Reshaping a minibinder for a PRC-barrel protein

The target is a PRC-barrel domain-containing protein from Caldisalinibacter kiritimatiensis, and the sequence used here may be just one of its domains.

Target sequence: MLGVPVISKKEGEKIAEVEKLIYNYKKFRVNAILLNGKGLFKEPQIVRFKNIEAIGKDAIVLKDKKYIDKASAIPEIEESISAQNSIIEKEIITEDGESLGYIQDVIIEPEKGKILGFVLTEGLIQDILDGRSIFPYRKGIKFGNDALIITSKMKEDYIKNKKEYKKILELE

The starting binder is a helical miniprotein of 69 residues: MSFSLPDFSKEEALELLKKIDDPEDKAILAALFLFMLLDDGGGELTEEEKERIKDEAVRIIREYRRRKQ

The site spans target strands carrying Ile107, Leu116, Ile134 and Pro136, a helical stretch with Asn161, Tyr165, Ile168 and Leu169, and loops bearing Leu129, Asp130, Arg132 and Arg138. The binder meets it mostly with its second and third helices.

Every structure here is computed, and every verdict on binding comes from a prediction of the interface, not a measurement. All swaps are in the binder, and each candidate is built on and compared with the working design, the best one so far.

1. What does L38Y do in the binder's second helix? It is predicted to impair binding. Leu38 lies along the target's Asn161, Glu164, Tyr165 and Ile168, whereas tyrosine reaches only Asn161 and Glu164. The longer, flatter side chain probably fits less well, giving up the hydrophobic partners.

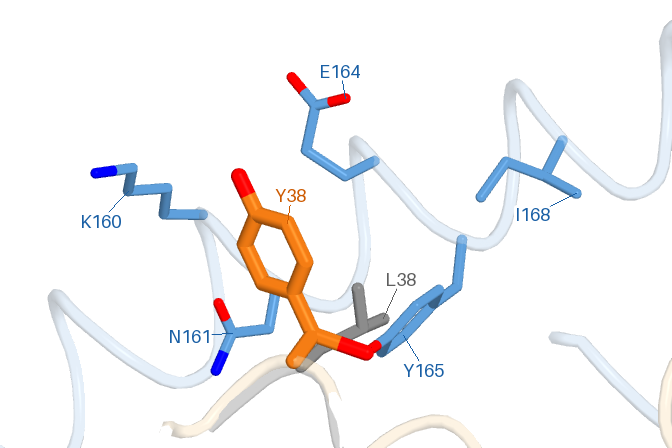
L38Y beside the target's Asn161, Glu164, Tyr165 and Ile168, with the old side chain in gray, the new one in orange and target residues in blue. Throughout, dashed lines are the polar contacts of just the one model drawn; the discussion ignores those that don't recur across predictions.

2. And L34A, one turn earlier? The modelled interface deteriorates. Leu34 touches the target's Tyr165 and Ile168, but alanine keeps only Tyr165, and the binder's neighbouring Phe35 loses the target's Ile134. A lone methyl group seems too small to fill this space.

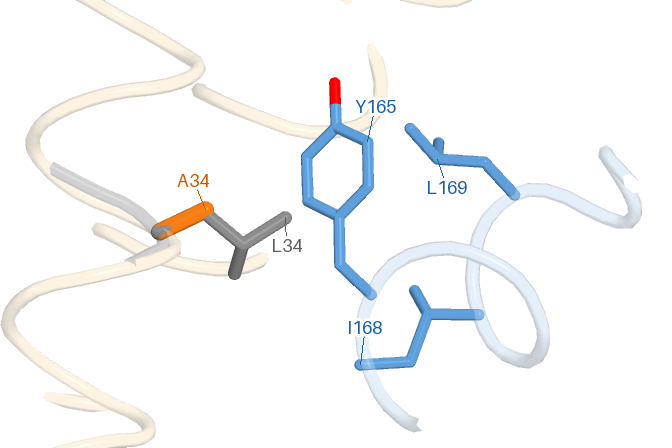
L34A with the target's Tyr165, Ile168 and Leu169.

3. How does A27R/L34Q/R62Y fare? It underperforms badly in silico, and the binder can no longer be placed reliably. Beforehand, Ala27 rests against the target's Leu129 and Leu34 against Tyr165 and Ile168, while Arg62 forms a salt bridge with Glu170 and a hydrogen bond to the Ile168 backbone. The swaps make two nonpolar spots polar and remove a paired charge, but their effects cannot be separated.

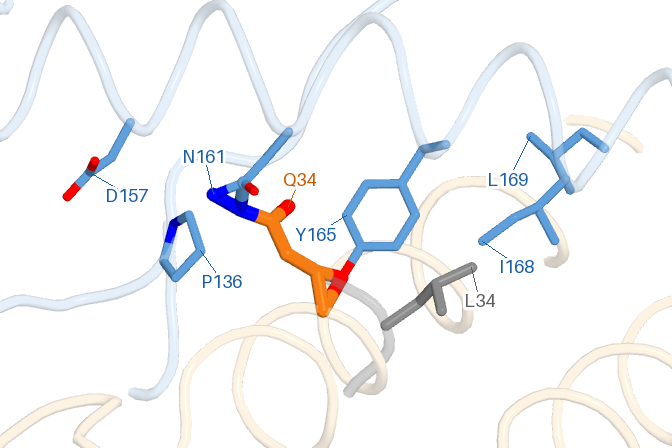
L34Q with target residues including Asn161, Tyr165, Ile168 and Leu169.

4. What about F3E, in the loop that begins the binder? The modelled interface holds about level, and the starting sequence remains the working design. Phe3 lies against the target's Tyr137 and Arg138, while glutamate touches Lys139 instead. Trading an aromatic ring for an acid with so little effect suggests that this position contributes little.

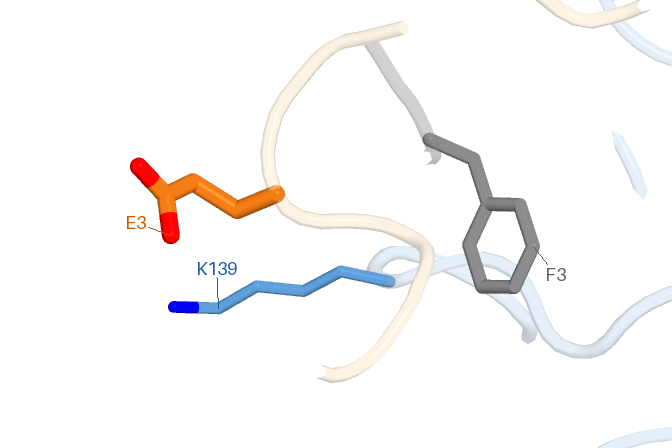
F3E near the target's Lys139, with the old binder laid onto the new pose.

5. What comes of L29K, in the second helix? This candidate outperforms in silico and becomes the working design. Leu29 has no lasting contact with the target, but Lys29 reaches the strand residue Ile107, and the binder's Met1 picks up the target's Arg138. Lysine's long hydrocarbon stem may lean on the isoleucine while its charged tip stays in water.

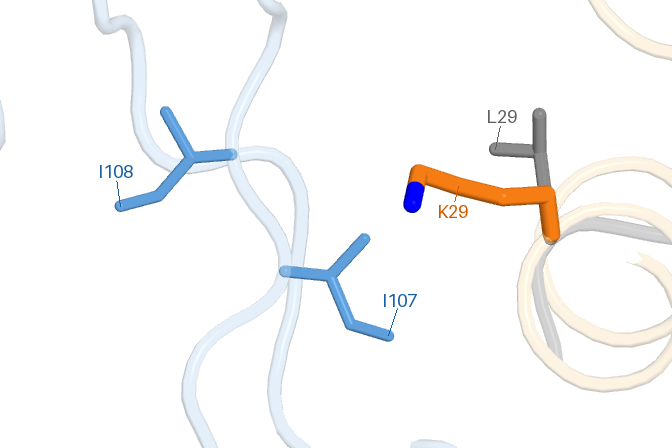
L29K with the target's Ile107 and Ile108.

6. Where does F35L lead? Predicted binding is essentially unchanged, so Phe35 stays. Its ring sits among the target's Ile128, Ile134, Pro136, Asn161, Lys162 and Tyr165, and leucine keeps all but Ile128 and Lys162. Although the binder's Met1 contact goes, its Ile28 gains Ile134, Met36 gains Pro136 and Lys19 forms a salt bridge with Glu111, which may offset the losses.

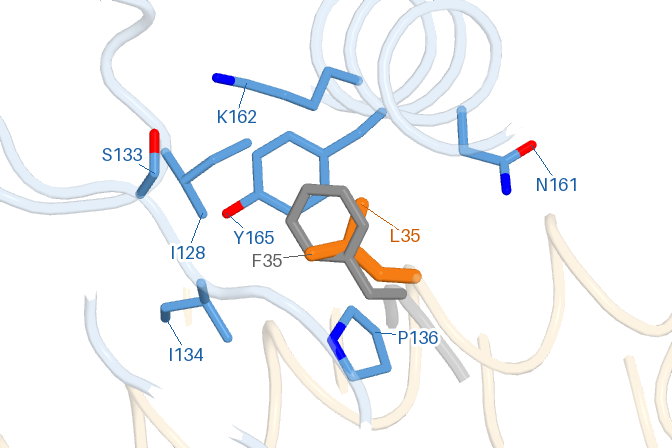
F35L among the target's Ile128, Ile134, Pro136, Asn161, Lys162 and Tyr165.

7. How does F3L/L16W/L34A compare? It is predicted to impair binding. Trp16, in the first helix, adds the target's Leu116 to the Pro110 contact that leucine makes, but Leu3 gives up Pro136, Tyr137 and Arg138. Ala34 still touches the target's Tyr165, while the binder's Leu38 and Lys54 both lose Ile168. L34A is a plausible culprit, since it also underperforms alone.

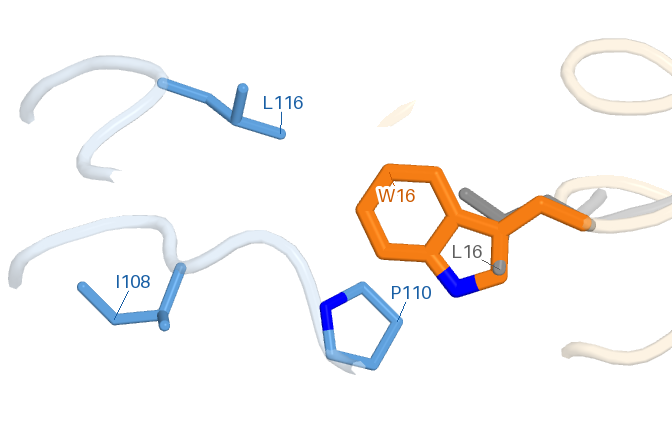
L16W with the target's Ile108, Pro110 and Leu116.

8. What happens with F3D/E24V/A27K? The modelled interface deteriorates sharply, with no dependable arrangement of the two proteins. Valine cannot reproduce Glu24's salt bridge to the target's Arg132, and lysine puts a long, charged chain where Ala27 meets Leu129. Either could matter. The aspartate in the opening loop is less suspect, given the neutral result with glutamate there.

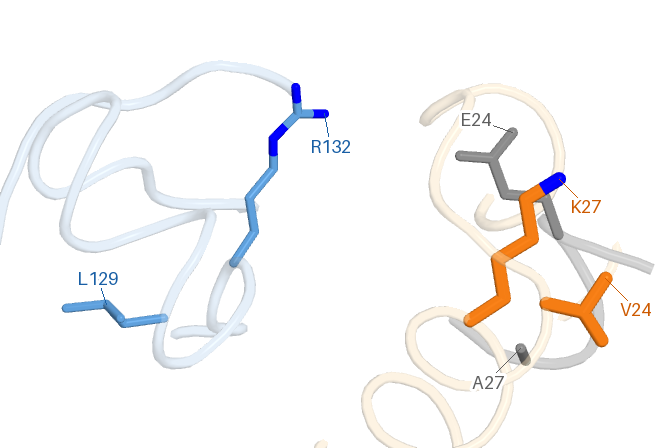
A27K and E24V with the target's Leu129 and Arg132.

9. What is the effect of L34I/K54E/V58A? It is predicted to impair binding severely, and its position on the target is uncertain. In the working design, Leu34 meets the target's Tyr165, and the third helix lays Lys54 against Ile168 and Val58 against Leu169. Shortening both third-helix side chains could uncover that hydrophobic patch, though no swap is tested alone.

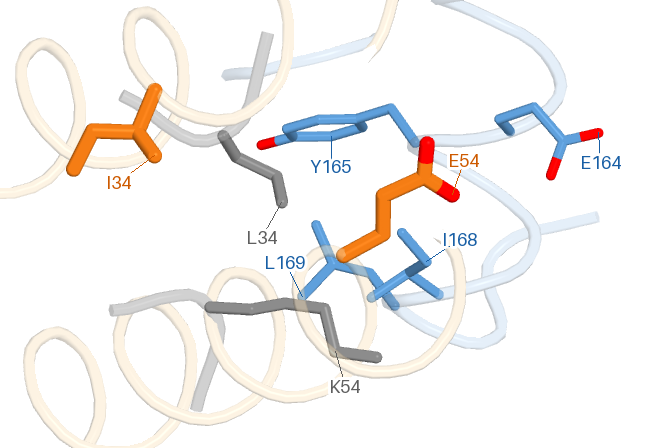
L34I and K54E near the target's Glu164, Tyr165, Ile168 and Leu169, with the variant laid onto the earlier design's pose.

10. How does the pocket respond to F35W? The candidate underperforms by a wide margin in silico. Tryptophan keeps most of phenylalanine's target partners and reaches Tyr158, but loses Ile134, and the binder's Met1 leaves Arg138. The double ring is probably too large to settle in the same way, so touching a new residue is no guarantee of a better fit.

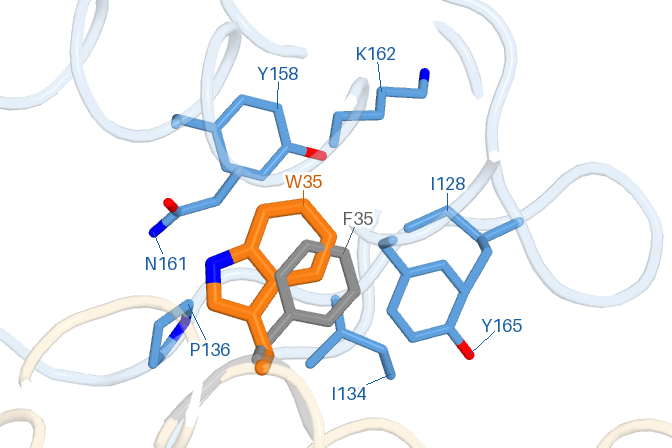
F35W among the target's Ile128, Ile134, Pro136, Tyr158, Asn161, Lys162 and Tyr165.

11. What does A27G do? The modelled interface deteriorates drastically, and no trustworthy binding position emerges. All that is removed is the methyl group resting on the target's Leu129. Glycine also tends to destabilize helices, so the cause could be lost contact, a looser second helix, or both.

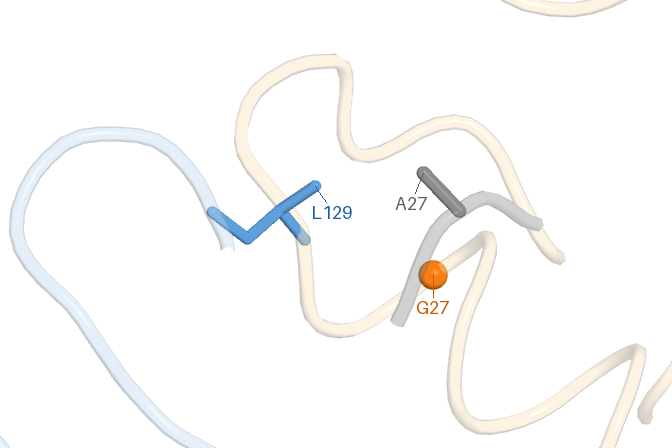
A27G beside the target's Leu129, with the variant laid onto the earlier design's pose.

12. How does F3H/D22A/I61K perform? It falls far behind in silico, without a reliable model of the complex. Ile61, in the third helix, normally nestles against the target's Tyr165 and Leu169, where a charge would be costly to bury. That makes I61K the likeliest cause, as Asp22 has no consistent target contact here and position 3 tolerates glutamate, but the blame remains an inference.

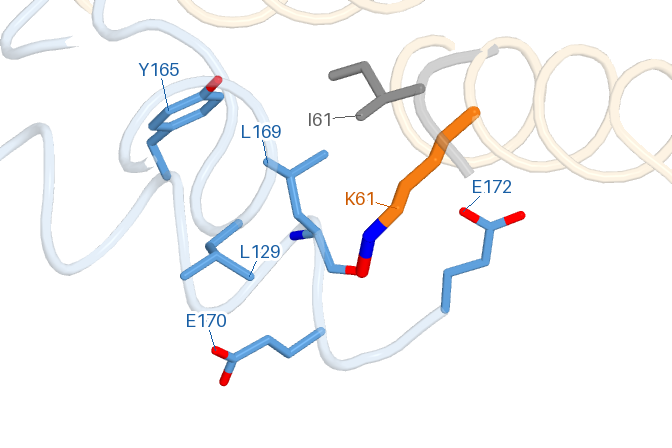
I61K with the target's Leu129, Tyr165, Leu169 and Glu170.

13. What does F35I bring? A large deterioration of the modelled interface. Isoleucine keeps the target's Ile134, Pro136 and Tyr165 but loses Ile128, Asn161 and Lys162. Elsewhere, the binder's Met1, Met36 and Tyr64 lose contact with Arg138, Leu116 and Asp130, respectively. Since leucine is the same size and is tolerated, shape seems decisive: isoleucine branches next to the backbone and may fill the pocket differently.

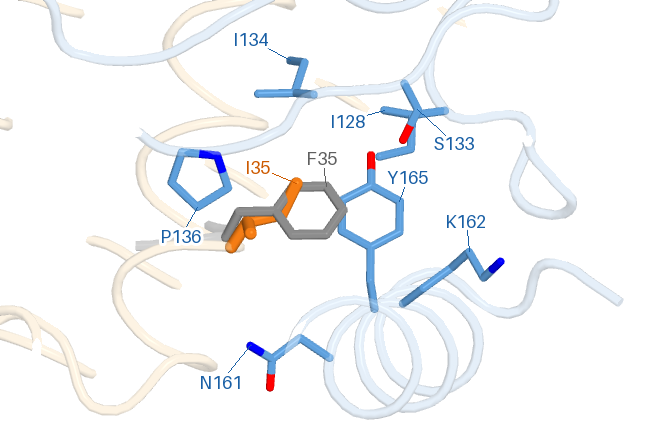
F35I among the target's Ile128, Ile134, Pro136, Asn161, Lys162 and Tyr165.

14. How does M1H/K10V/L34I turn out? It is predicted to improve binding, and all three swaps join L29K in the working design. Ile34 touches the target's Tyr165 just as leucine does, His1 drops methionine's contact with Arg138, and position 10 has no regular partner before or after. Elsewhere, the binder's Lys19 pairs with the target's Glu111 and Ile28 reaches Leu129. These gains may help, but cannot be traced to one swap.

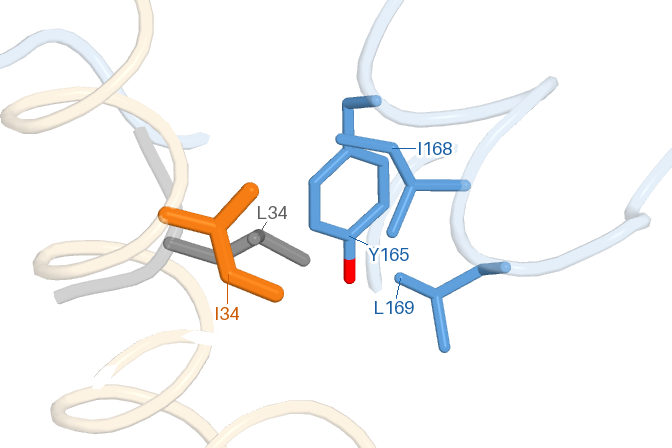
L34I with the target's Tyr165, Ile168 and Leu169.

15. What follows from L38W? The candidate underperforms heavily in silico. Tryptophan touches the same target residues as leucine, Asn161, Glu164, Tyr165 and Ile168, so its own contacts do not explain the drop. Other binder residues shift: Ile28 trades Leu129 for Ile134, Phe35 loses Ile134 and Lys54 loses Ile168, while Leu32 and Met36 gain Gly117 and Pro136. The bulky ring may be changing how the binder sits.

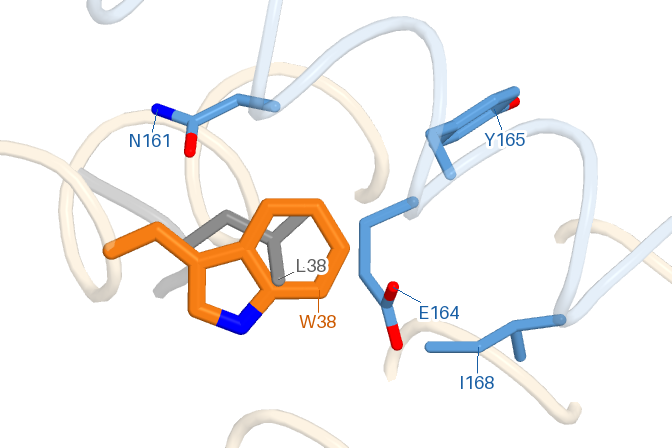
L38W with the target's Asn161, Glu164, Tyr165 and Ile168.

16. How does L38Y behave in this newer background? It is predicted to impair binding greatly. This time tyrosine keeps the target's Glu164 and Ile168 and loses Asn161 and Tyr165. The binder's Asp22 also leaves the target's Lys57, though Phe3 and Ile28 gain Lys139 and Val119. With tyrosine underperforming twice and tryptophan once, this spot appears poorly suited to large aromatic rings.

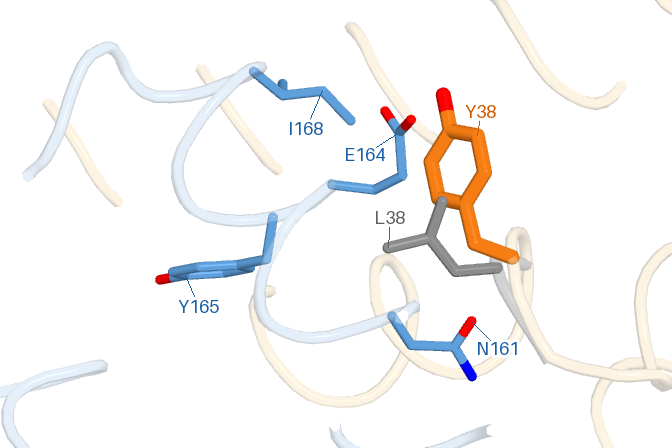
L38Y with the target's Asn161, Glu164, Tyr165 and Ile168.

17. What does F35H/D39Y/R65D do? The modelled interface deteriorates. The more polar His35 retains only the target's Ile134, Pro136 and Tyr165. Tyr39 touches Pro136, Arg138, Asp157 and Asn161 and removes a like-charge pairing with Asp157, but forfeits aspartate's salt bridge to Arg138. Asp65 merely grazes the target's Leu129, whereas Arg65 lies against Leu171. The binder's Lys19, Ala27 and Tyr64 lose contacts too, leaving no single swap to blame.

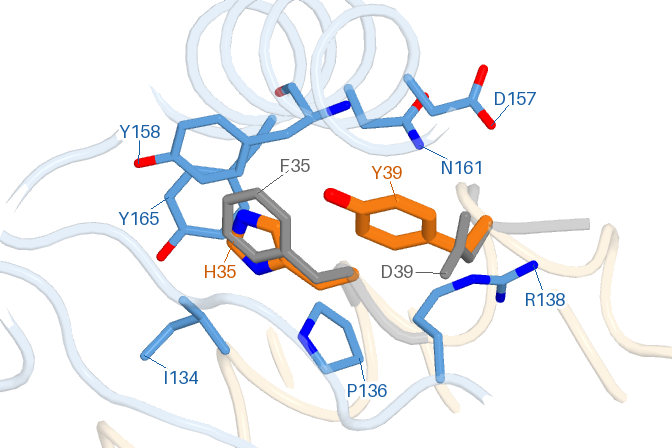
F35H and D39Y with target residues including Ile134, Pro136, Arg138, Asp157, Asn161 and Tyr165.

18. And what about F3W? It performs about the same in silico and is not kept. In this working design Phe3 has no persistent target contact, while tryptophan reaches the target's Lys114 and Leu116. The added contact brings no clear gain, perhaps because a flexible end must give up freedom to make it.

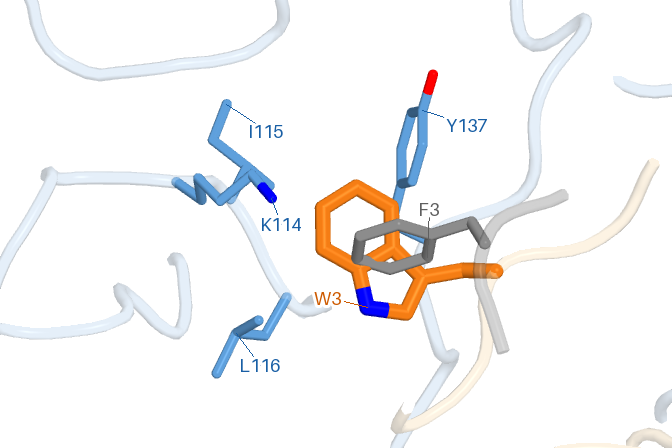
F3W with the target's Lys114, Ile115, Leu116 and Tyr137.

The best design overall is candidate 14, carrying M1H/K10V/L29K/L34I. It far outperforms the starting binder in silico, and its interface is predicted with confidence.

Final sequence: HSFSLPDFSVEEALELLKKIDDPEDKAIKAALFIFMLLDDGGGELTEEEKERIKDEAVRIIREYRRRKQ

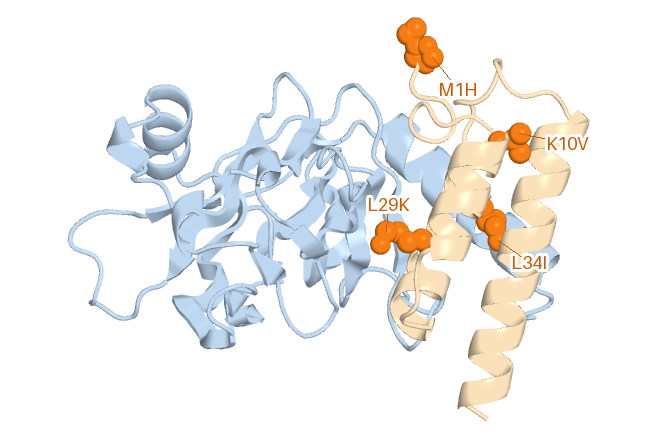
The whole final complex, with the target in pale blue, the binder in pale orange and side chains that differ from the start as orange spheres.

So what does this target want? The predictions favor a closely fitted hydrophobic face on the binder's second helix. Position 35, between the target's strands and helix, suits phenylalanine or leucine. Position 38 does best with leucine along the target's helix, and position 34 with isoleucine or leucine against Tyr165. Alanine at 27 is favored beside the target's Leu129, and lysine over leucine at 29 beside Ile107. The binder's Ile28 and Leu32 also cover the target's strands, though neither is varied.

In the third helix, the models support keeping Lys54, Val58 and Ile61 over the target's Tyr165, Ile168 and Leu169. They also retain salt bridges from the binder's Glu24, Asp39 and Arg62 to the target's Arg132, Arg138 and Glu170. The evidence for all of these is weaker, since they change only in combinations.

The predictions argue against tryptophan or isoleucine at binder position 35, large aromatics at 38, alanine at 34 and glycine at 27, and more tentatively against charges at 27 and 61. Position 3 appears to offer little either way.